Q: The target is CDP-paratose 2-epimerase from Chloroflexota, possibly a single domain of it: MNIEITRKKNNLYRLHDKTIVNASVDDTFNFFSSADNLNFITPPWLRFNIETPRPITMKKNTIIDYKLKLHMISVRWRSLIELWDPPNSFVDKQLIGPYNHWRHLHKIIRLSDKETVVEDIVDYRIPFGFLGRAINYFYVKKDLVKIFSYRKNQIVSYFNN

The starting minibinder is: DEKKVALLVRFMEDYPESFGIFIAQVMQQGNGGSEEEFLKRFLEYLKENPEFRKDYEEFLAAQ

Predicted structure:
């Protein structure tokens, strides 16, 4: 499945992607519970830097502070783990960051003992009315496709090598 | 102001790197906002950033 981004109402957009990995559902979910693995799947040009002191225990209501470099500007991001339901799913939501709204649902779906689907569903909103649609078209959509393409490649590389 | 919005979209298309820096800064400030608020931020950024202003002036001259 290719990365899809569709527009909903009120400048709300949905990114949808699926990735198949050669691992059990438990191993796949456990991959995402490690901060080091979050670094591994984030593009290096974003200079992803987790500021929350280690160790980080992933569970409902965990807050993670980090910085990203977007278009030469360091951007602060605060995420809330809104749902932590191993081995099936988790949700991170923006509390502080560049979007009006950002909610990322991760679904971990068993195909067999050795194959798992990682499904990414991101709902995001950009402010500024009609200008927000232009900002999505020229910058945000392109950025997200690059970010999630990198993420997909790293996940596949980790599990299939 | 529909004309100003259309002009900004064309500037964004022609000067994507310069405009991208501005976009990242405005979005980082976390102001959920109107197009009018965006236009105010744009004018302030022009006053504060000579190289951005030069790019915008070059864009306008080419129109």
């Amino acid at each position: 499945m290719n990365i899809e981004i569709t527009r909903k109402k009120n400048n709300l957009y949905r990114l949808h992607d699926k990735t198949i990995v050669n691992a059990s559902v438990d191993d796949t979910f456990n991959f995402f519970s490690s901060a080091d693995n979050l670094n591994f799947i984030t593009p290096p040009w974003l200079r992803f830097n987790i500021e929350t002191p280690r160790p980080i225990t992933m569970k409902k209501n965990t807050i993670i502070d980090y910085k990203l470099k977007l278009h030469m500007i360091s951007v602060r991001w605060r995420s809330l783990i809104e749902l932590w339901d191993p081995p099936n799913s988790f949700v991170d939501k923006q509390l502080i960051g560049p979007y009006n709204h950002w909610r990322h649902l991760h679904k971990i779906i068993r195909l067999s003992d050795k194959e798992t689907v990682v499904e990414d569903i991101v709902d995001y909103r950009i402010p500024f009315g009609f200008l927000g649609r232009a900002i999505n078209y020229f910058y945000v959509k392109k950025d997200l496709v690059k970010i999630f393409s990198y993420r997909k490649n790293q996940i596949v590389s980790y599990f299939n090598n | 102001d529909e004309k100003k919005v259309a002009l900004l979209v064309r500037f964004m298309e022609d000067y994507p790197e310069s405009f991208g820096i501005f976009i990242a800064q405005v979005m980082q400030q976390g102001n959920g906002g109107s197009e009018e608020e965006f236009l105010k931020r744009f004018l302030e950024y022009l006053k504060e950033n000579p190289e951005f202003r030069k790019d915008y002036e070059e864009f306008l001259a080419a129109q």

All structures here are computed, and each change in binding reflects how a model rates that variant's interface rather than a measurement.

What does A24I do in the binder's second helix?

A: Predicted binding is unchanged. Alanine touches target I73, and isoleucine also reaches L70 and H71, but binder I23 loses contact with target Y139. The starting design remains the parent sequence, the best so far, on which each mutant is built and against which it is judged.

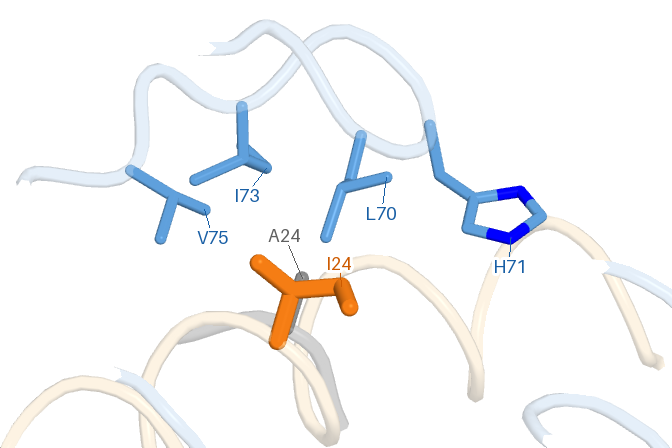
A24I beside target L70, H71, I73 and V75, with the old side chain gray, the new one orange and target residues blue. Throughout, dashed lines are the polar contacts of just the one model drawn; the text counts only contacts that most of the models share.

Q: And A24I+G30S, adding a swap in the loop after that helix?

A: This pair is predicted to improve binding and becomes the parent sequence. I24 makes the same contacts as before. Serine only grazes target P127 and F128, where glycine had no steady contact, but binder N31 gains a hydrogen bond to the target's G97 backbone. Since A24I alone is neutral, G30S makes the difference in this pairing, perhaps by steadying a flexible loop.

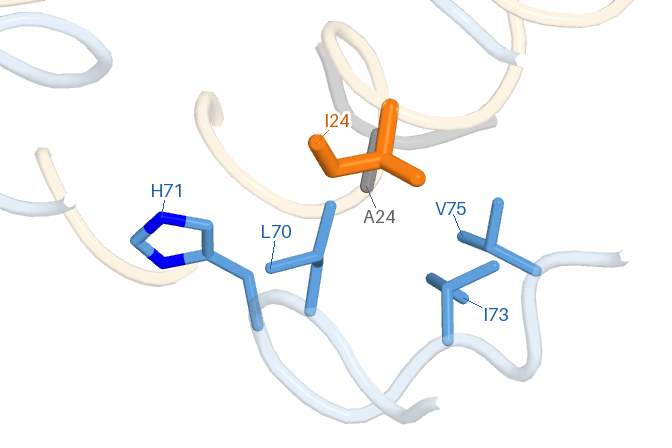
A24I with target L70, H71, I73 and V75.

Q: What about E13I+Q28E, in the first and second helices?

A: Predicted binding is greatly reduced. Position 13 rests on target F138 either way. Q28 lies against target V75 and P98, whereas glutamate only skims that area, and the bond from binder N31 to G97 disappears. A charge may suit this nonpolar patch poorly, though neither swap is tested alone.

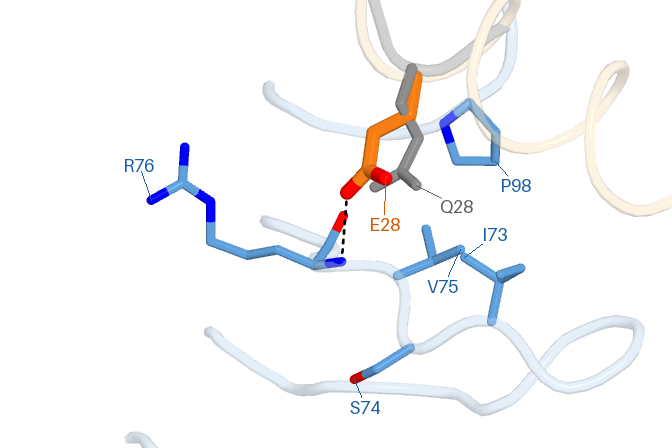
Q28E among target I73, S74, V75, R76 and P98.

Q: How does M27R+Q28M+G33F fare, spanning the second helix and the loop?

A: It is predicted to impair binding severely. Arginine hydrogen-bonds to the target's P98 backbone but gives up methionine's contact with Y99. M28 adds target G97 to V75 and P98. F33 leans on target F128 in place of glycine's backbone hydrogen bond, and binder N31 loses its bond to G97. Any of the swaps could be responsible.

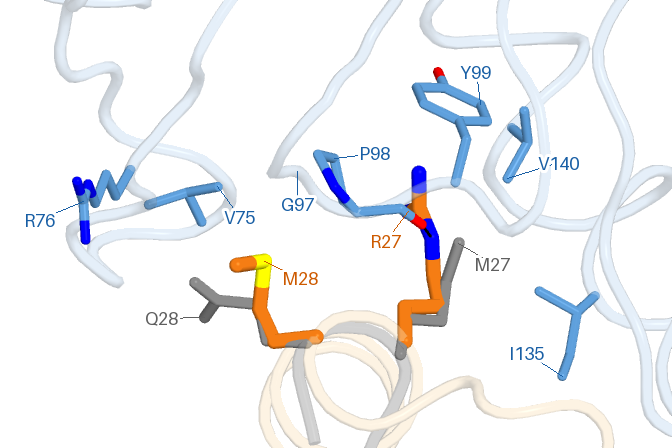
M27R and Q28M near target V75, R76, G97, P98 and Y99.

Q: What does the loop swap G33W do alone?

A: Predicted binding falls sharply. Tryptophan lies against target F128, but the backbone hydrogen bond to that residue goes, as do binder N31's bonds to target G97 and Y99. The large ring may push the loop out of position.

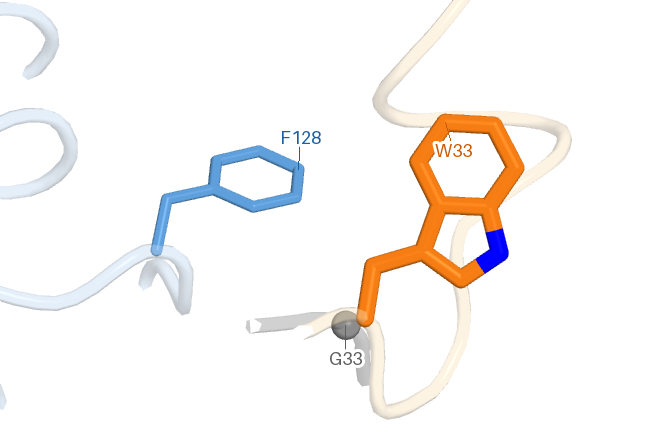
G33W next to target F128.

Q: And S30T, in the same loop?

A: Predicted binding holds steady. Threonine's extra methyl group makes firmer contact with target F128 than serine does, to no evident benefit. The parent sequence keeps serine.

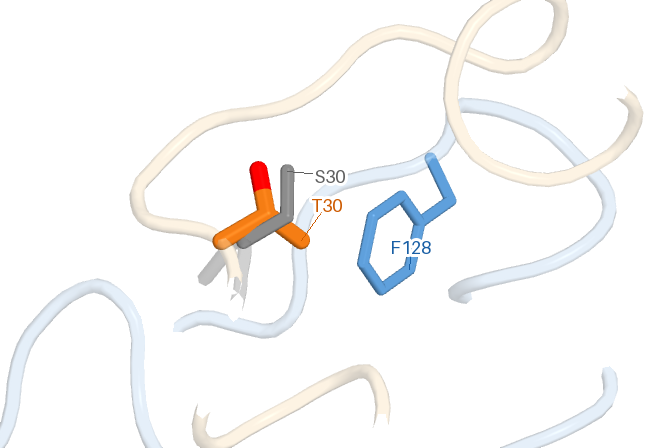
S30T next to target F128.

Q: Back in the second helix, what about I24F?

A: Predicted binding is improved, and F24 is carried forward. The ring keeps isoleucine's contacts with target L70, H71 and I73 and extends to Y139, while binder Q28 gains a hydrogen bond to the target's R76 backbone. Phenylalanine probably bridges the target's strand and helix in a way that alanine and isoleucine are too short to manage.

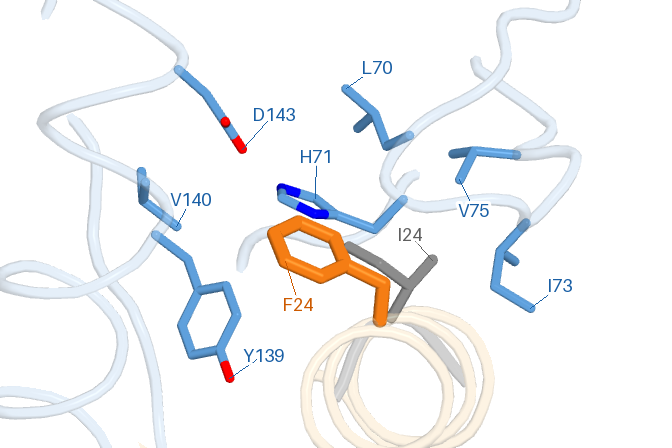
I24F among target L70, H71, I73, Y139 and their neighbors.

Q: What comes of I23M+Q28W+N31D, in that helix and the loop?

A: Predicted binding is much reduced. Methionine keeps isoleucine's contacts with target I135 and Y139. Tryptophan spreads over target V75, R76 and I96 to P98, but forfeits glutamine's hydrogen bonds to the S74 and R76 backbone. D31 merely brushes target N100, losing asparagine's bonds to G97, Y99 and N100. Aspartate's side chain cannot donate hydrogen bonds as an amide does, which may be part of the cost.

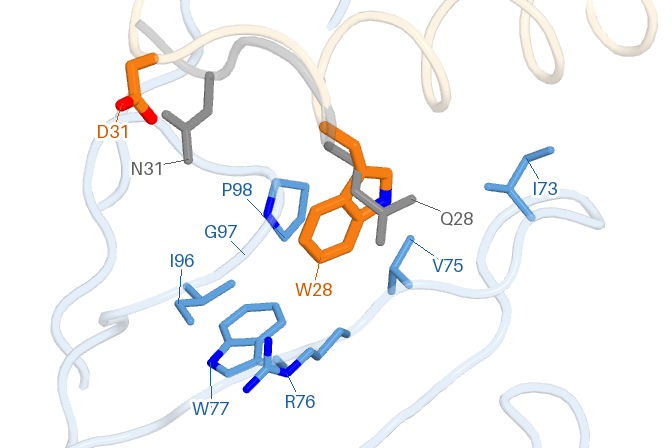
Q28W and N31D near target V75, R76, I96, G97 and P98.

Q: What happens with G20Q, early in the second helix?

A: It is predicted to impair binding greatly. Glutamine hydrogen-bonds to target H71 and touches Y139, but glycine's backbone hydrogen bond to Y139 is lost. The helix probably sits too close to the target here to accommodate a long side chain.

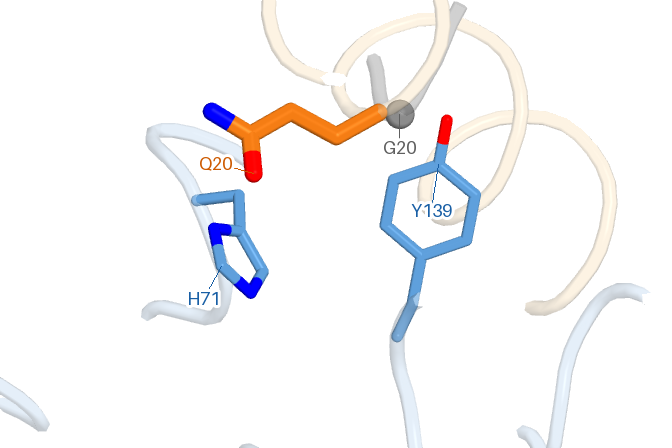
G20Q with target H71 and Y139.

Q: And I23T+Q28W, both in that helix?

A: Predicted binding drops steeply, and the model cannot place the binder reliably, so the new contacts are unknown. Threonine puts a hydroxyl where isoleucine met target I135 and Y139, and tryptophan removes the amide that bonded to the target's strand. Either could plausibly do harm.

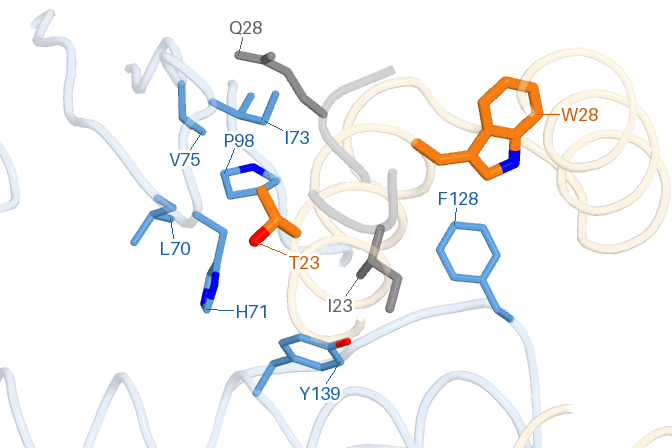
Q28W and I23T overlaid on the parent sequence's pose, near target I73, V75, P98 and Y139.

Q: What does L39M do in the third helix?

A: Predicted binding is unchanged. Both leucine and methionine only graze target L131, so exchanging these nonpolar side chains at the rim seems to matter little. Leucine stays.

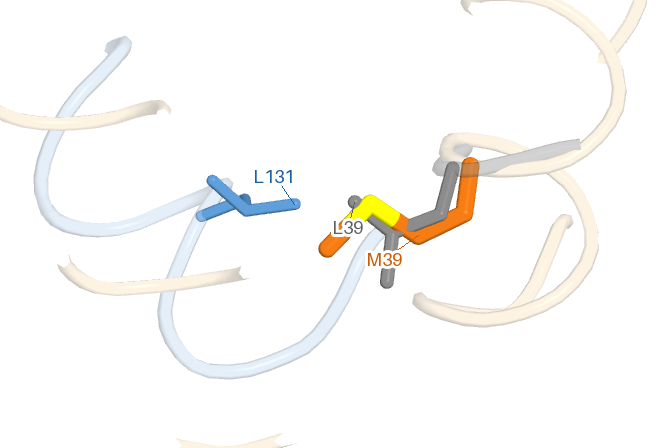
L39M beside target L131.

Q: How about S30Q+N31W+G32D, all in the loop?

A: A large reduction in binding is predicted. Q30 brushes target G97 instead of P127 and F128, and neither W31 nor D32 holds a steady contact. Asparagine's hydrogen bonds to target G97, Y99 and N100 vanish. That loss is a likely cause, although the swaps are not separated.

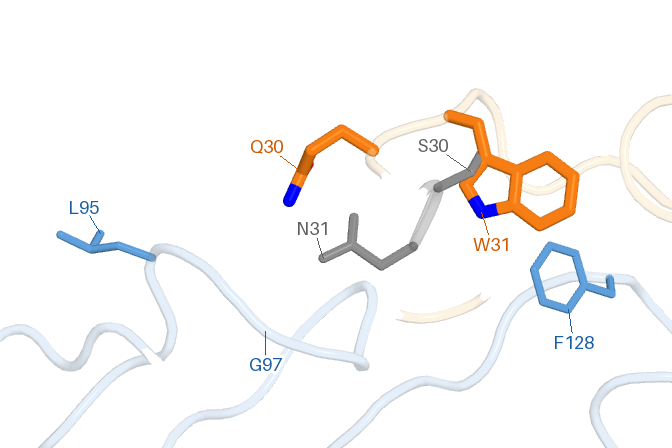
N31W and S30Q with the old binder overlaid on the new pose, near target L95, G97 and F128.

Q: What about F38Y in the third helix?

A: Predicted binding is strongly reduced. Phenylalanine nestles against target F128, L131 and I135, while tyrosine loses I135, and binder V5, I21 and I23 also shed contacts. The added hydroxyl probably fits badly in this nonpolar cluster and shifts the binder.

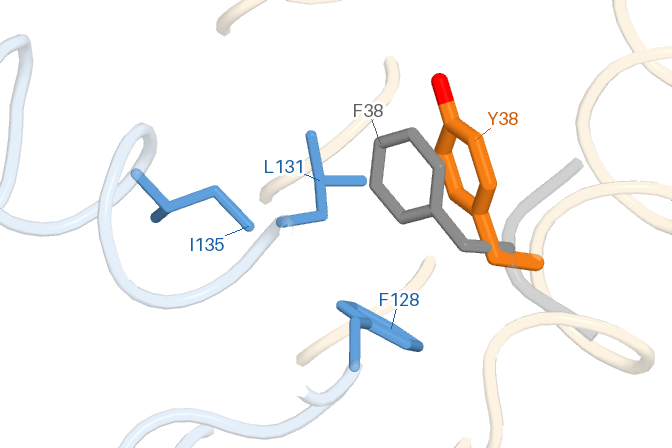
F38Y with target F128, L131 and I135.

Q: And E13R+I23V+G32D, across the first two helices and the loop?

A: Together they are predicted to improve binding, giving a new parent sequence. R13 still rests on target F138, V23 still meets I135 and Y139, and D32 skims N100 and P127 as glycine did. Binder L39 gains contact with target L131, while binder Q28 loses target V75. These small shifts do not explain the gain, and no single swap can take the credit.

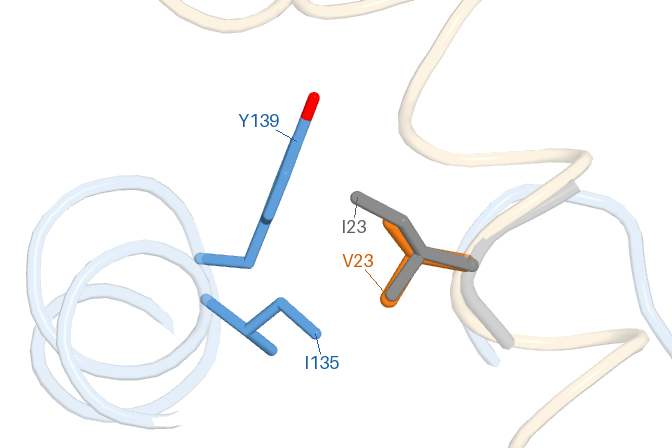
I23V beside target I135 and Y139.

Q: What does Q28V+G33I do, in the second helix and the loop?

A: Predicted binding stays about level, so neither swap is kept. Valine trades glutamine's hydrogen bond to the target's R76 backbone for nonpolar contact with I73 and V75. Isoleucine likewise trades the backbone bond to target F128 for side-chain contact. The new packing may offset the lost bonds.

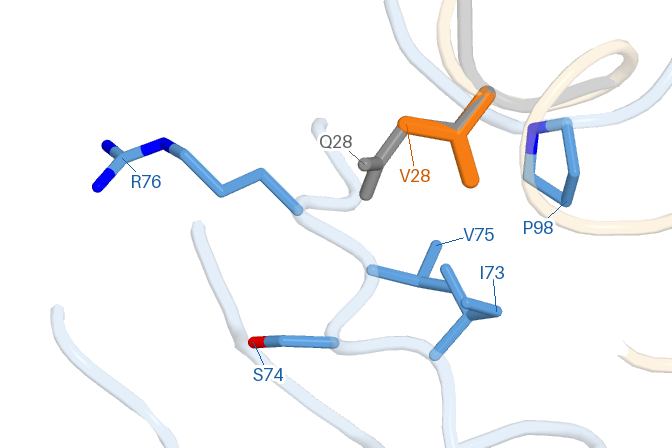
Q28V among target I73, S74, V75, R76 and P98.

Q: And F19L in the second helix?

A: It leaves predicted binding unchanged. Either side chain makes only glancing contact with target Y139, so the ring appears dispensable. The parent sequence retains F19.

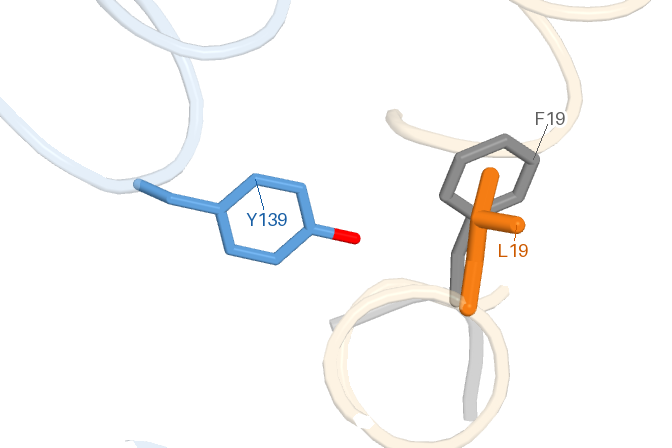
F19L near target Y139.

Q: How does G20S+E35Q fare, in the second and third helices?

A: Predicted binding is essentially the same, and the pair is not adopted. Serine hydrogen-bonds to target H71 and, unlike glutamine at position 20, preserves the backbone bond to Y139, presumably because it is small. Q35 bonds to the target's F130 and L131 backbone just as glutamate does, so the charge seems unnecessary.

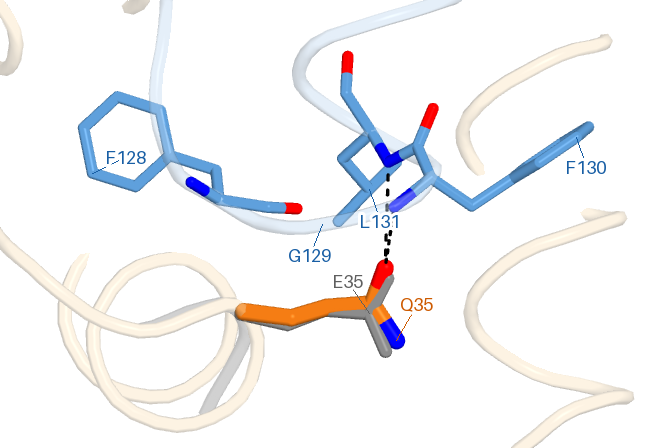
E35Q with target F128, G129, F130 and L131.

Q: What about M12L+V26F+F38Q, one in each helix?

A: Predicted binding is far weaker, and no dependable pose emerges. In the parent sequence, M12 covers target A134, I135, F138 and Y139, V26 touches F128, and F38 sits in its nonpolar cluster. Polar glutamine at 38 is a reasonable suspect given the tyrosine result, but the other swaps may contribute.

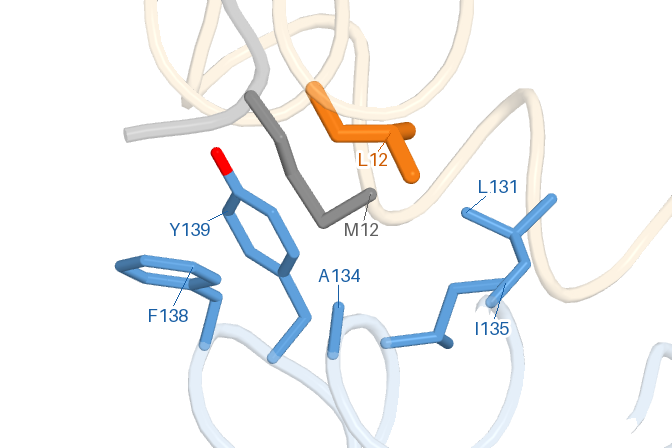
M12L with target L131, A134, I135, F138 and Y139.

Q: What does the loop swap G33I do alone?

A: Predicted binding is unchanged, and glycine stays. Isoleucine again replaces the backbone bond to target F128 with side-chain contact, while binder M27 gains contact with target F128 and binder E35 with target G129. Losing that bond is therefore unlikely to explain the G33W result by itself; the ring's bulk is the likelier problem. The match with Q28V+G33I also suggests that Q28V is roughly neutral.

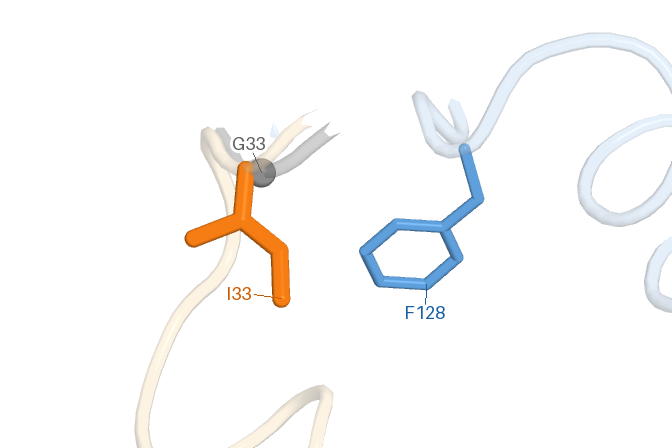
G33I next to target F128.

Q: Which design comes out best overall?

A: The one carrying E13R+I23V+A24F+G30S+G32D relative to the start. Its predicted binding is greatly improved, and the model is confident in its interface.

Its sequence is: DEKKVALLVRFMRDYPESFGIFVFQVMQQSNDGSEEEFLKRFLEYLKENPEFRKDYEEFLAAQ

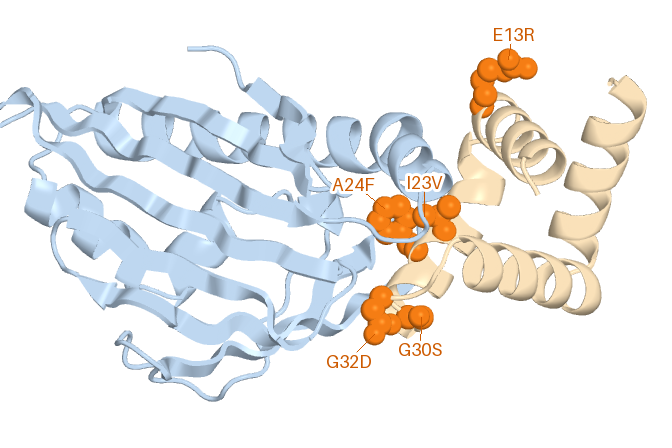
The final complex, with the target pale blue, the binder pale orange and the side chains that differ from the start as orange spheres.

Q: What does this target want from a binder?

A: The predictions favor nonpolar cover for the target's F128 and its helical face of F130, L131, A134, I135, F138 and Y139. Binder V5, L8, V9, M12, V23, V26 and F38 supply it, with phenylalanine clearly preferred to tyrosine at 38. They also favor an aromatic ring at binder position 24, linking target L70, H71 and I73 to Y139, and a small residue at 20, glycine or serine, that preserves the backbone bond to Y139.

Polar contacts are mostly with the target's backbone. Binder N31 bonds to the G97 to N100 loop, and serine or threonine at 30 may help hold it there. Glutamate or glutamine at binder position 35 bonds to target F130 and L131, while position 28 accepts glutamine or valine along the target's strand. Binder positions 19 and 39 tolerate the nonpolar replacements tried.

The predictions argue against a long side chain at binder position 20, a bulky ring at 33 and a polar group at 38. Replacing N31 or M27, or putting glutamate, methionine or tryptophan at 28, also looks risky, though those swaps appear only in combinations.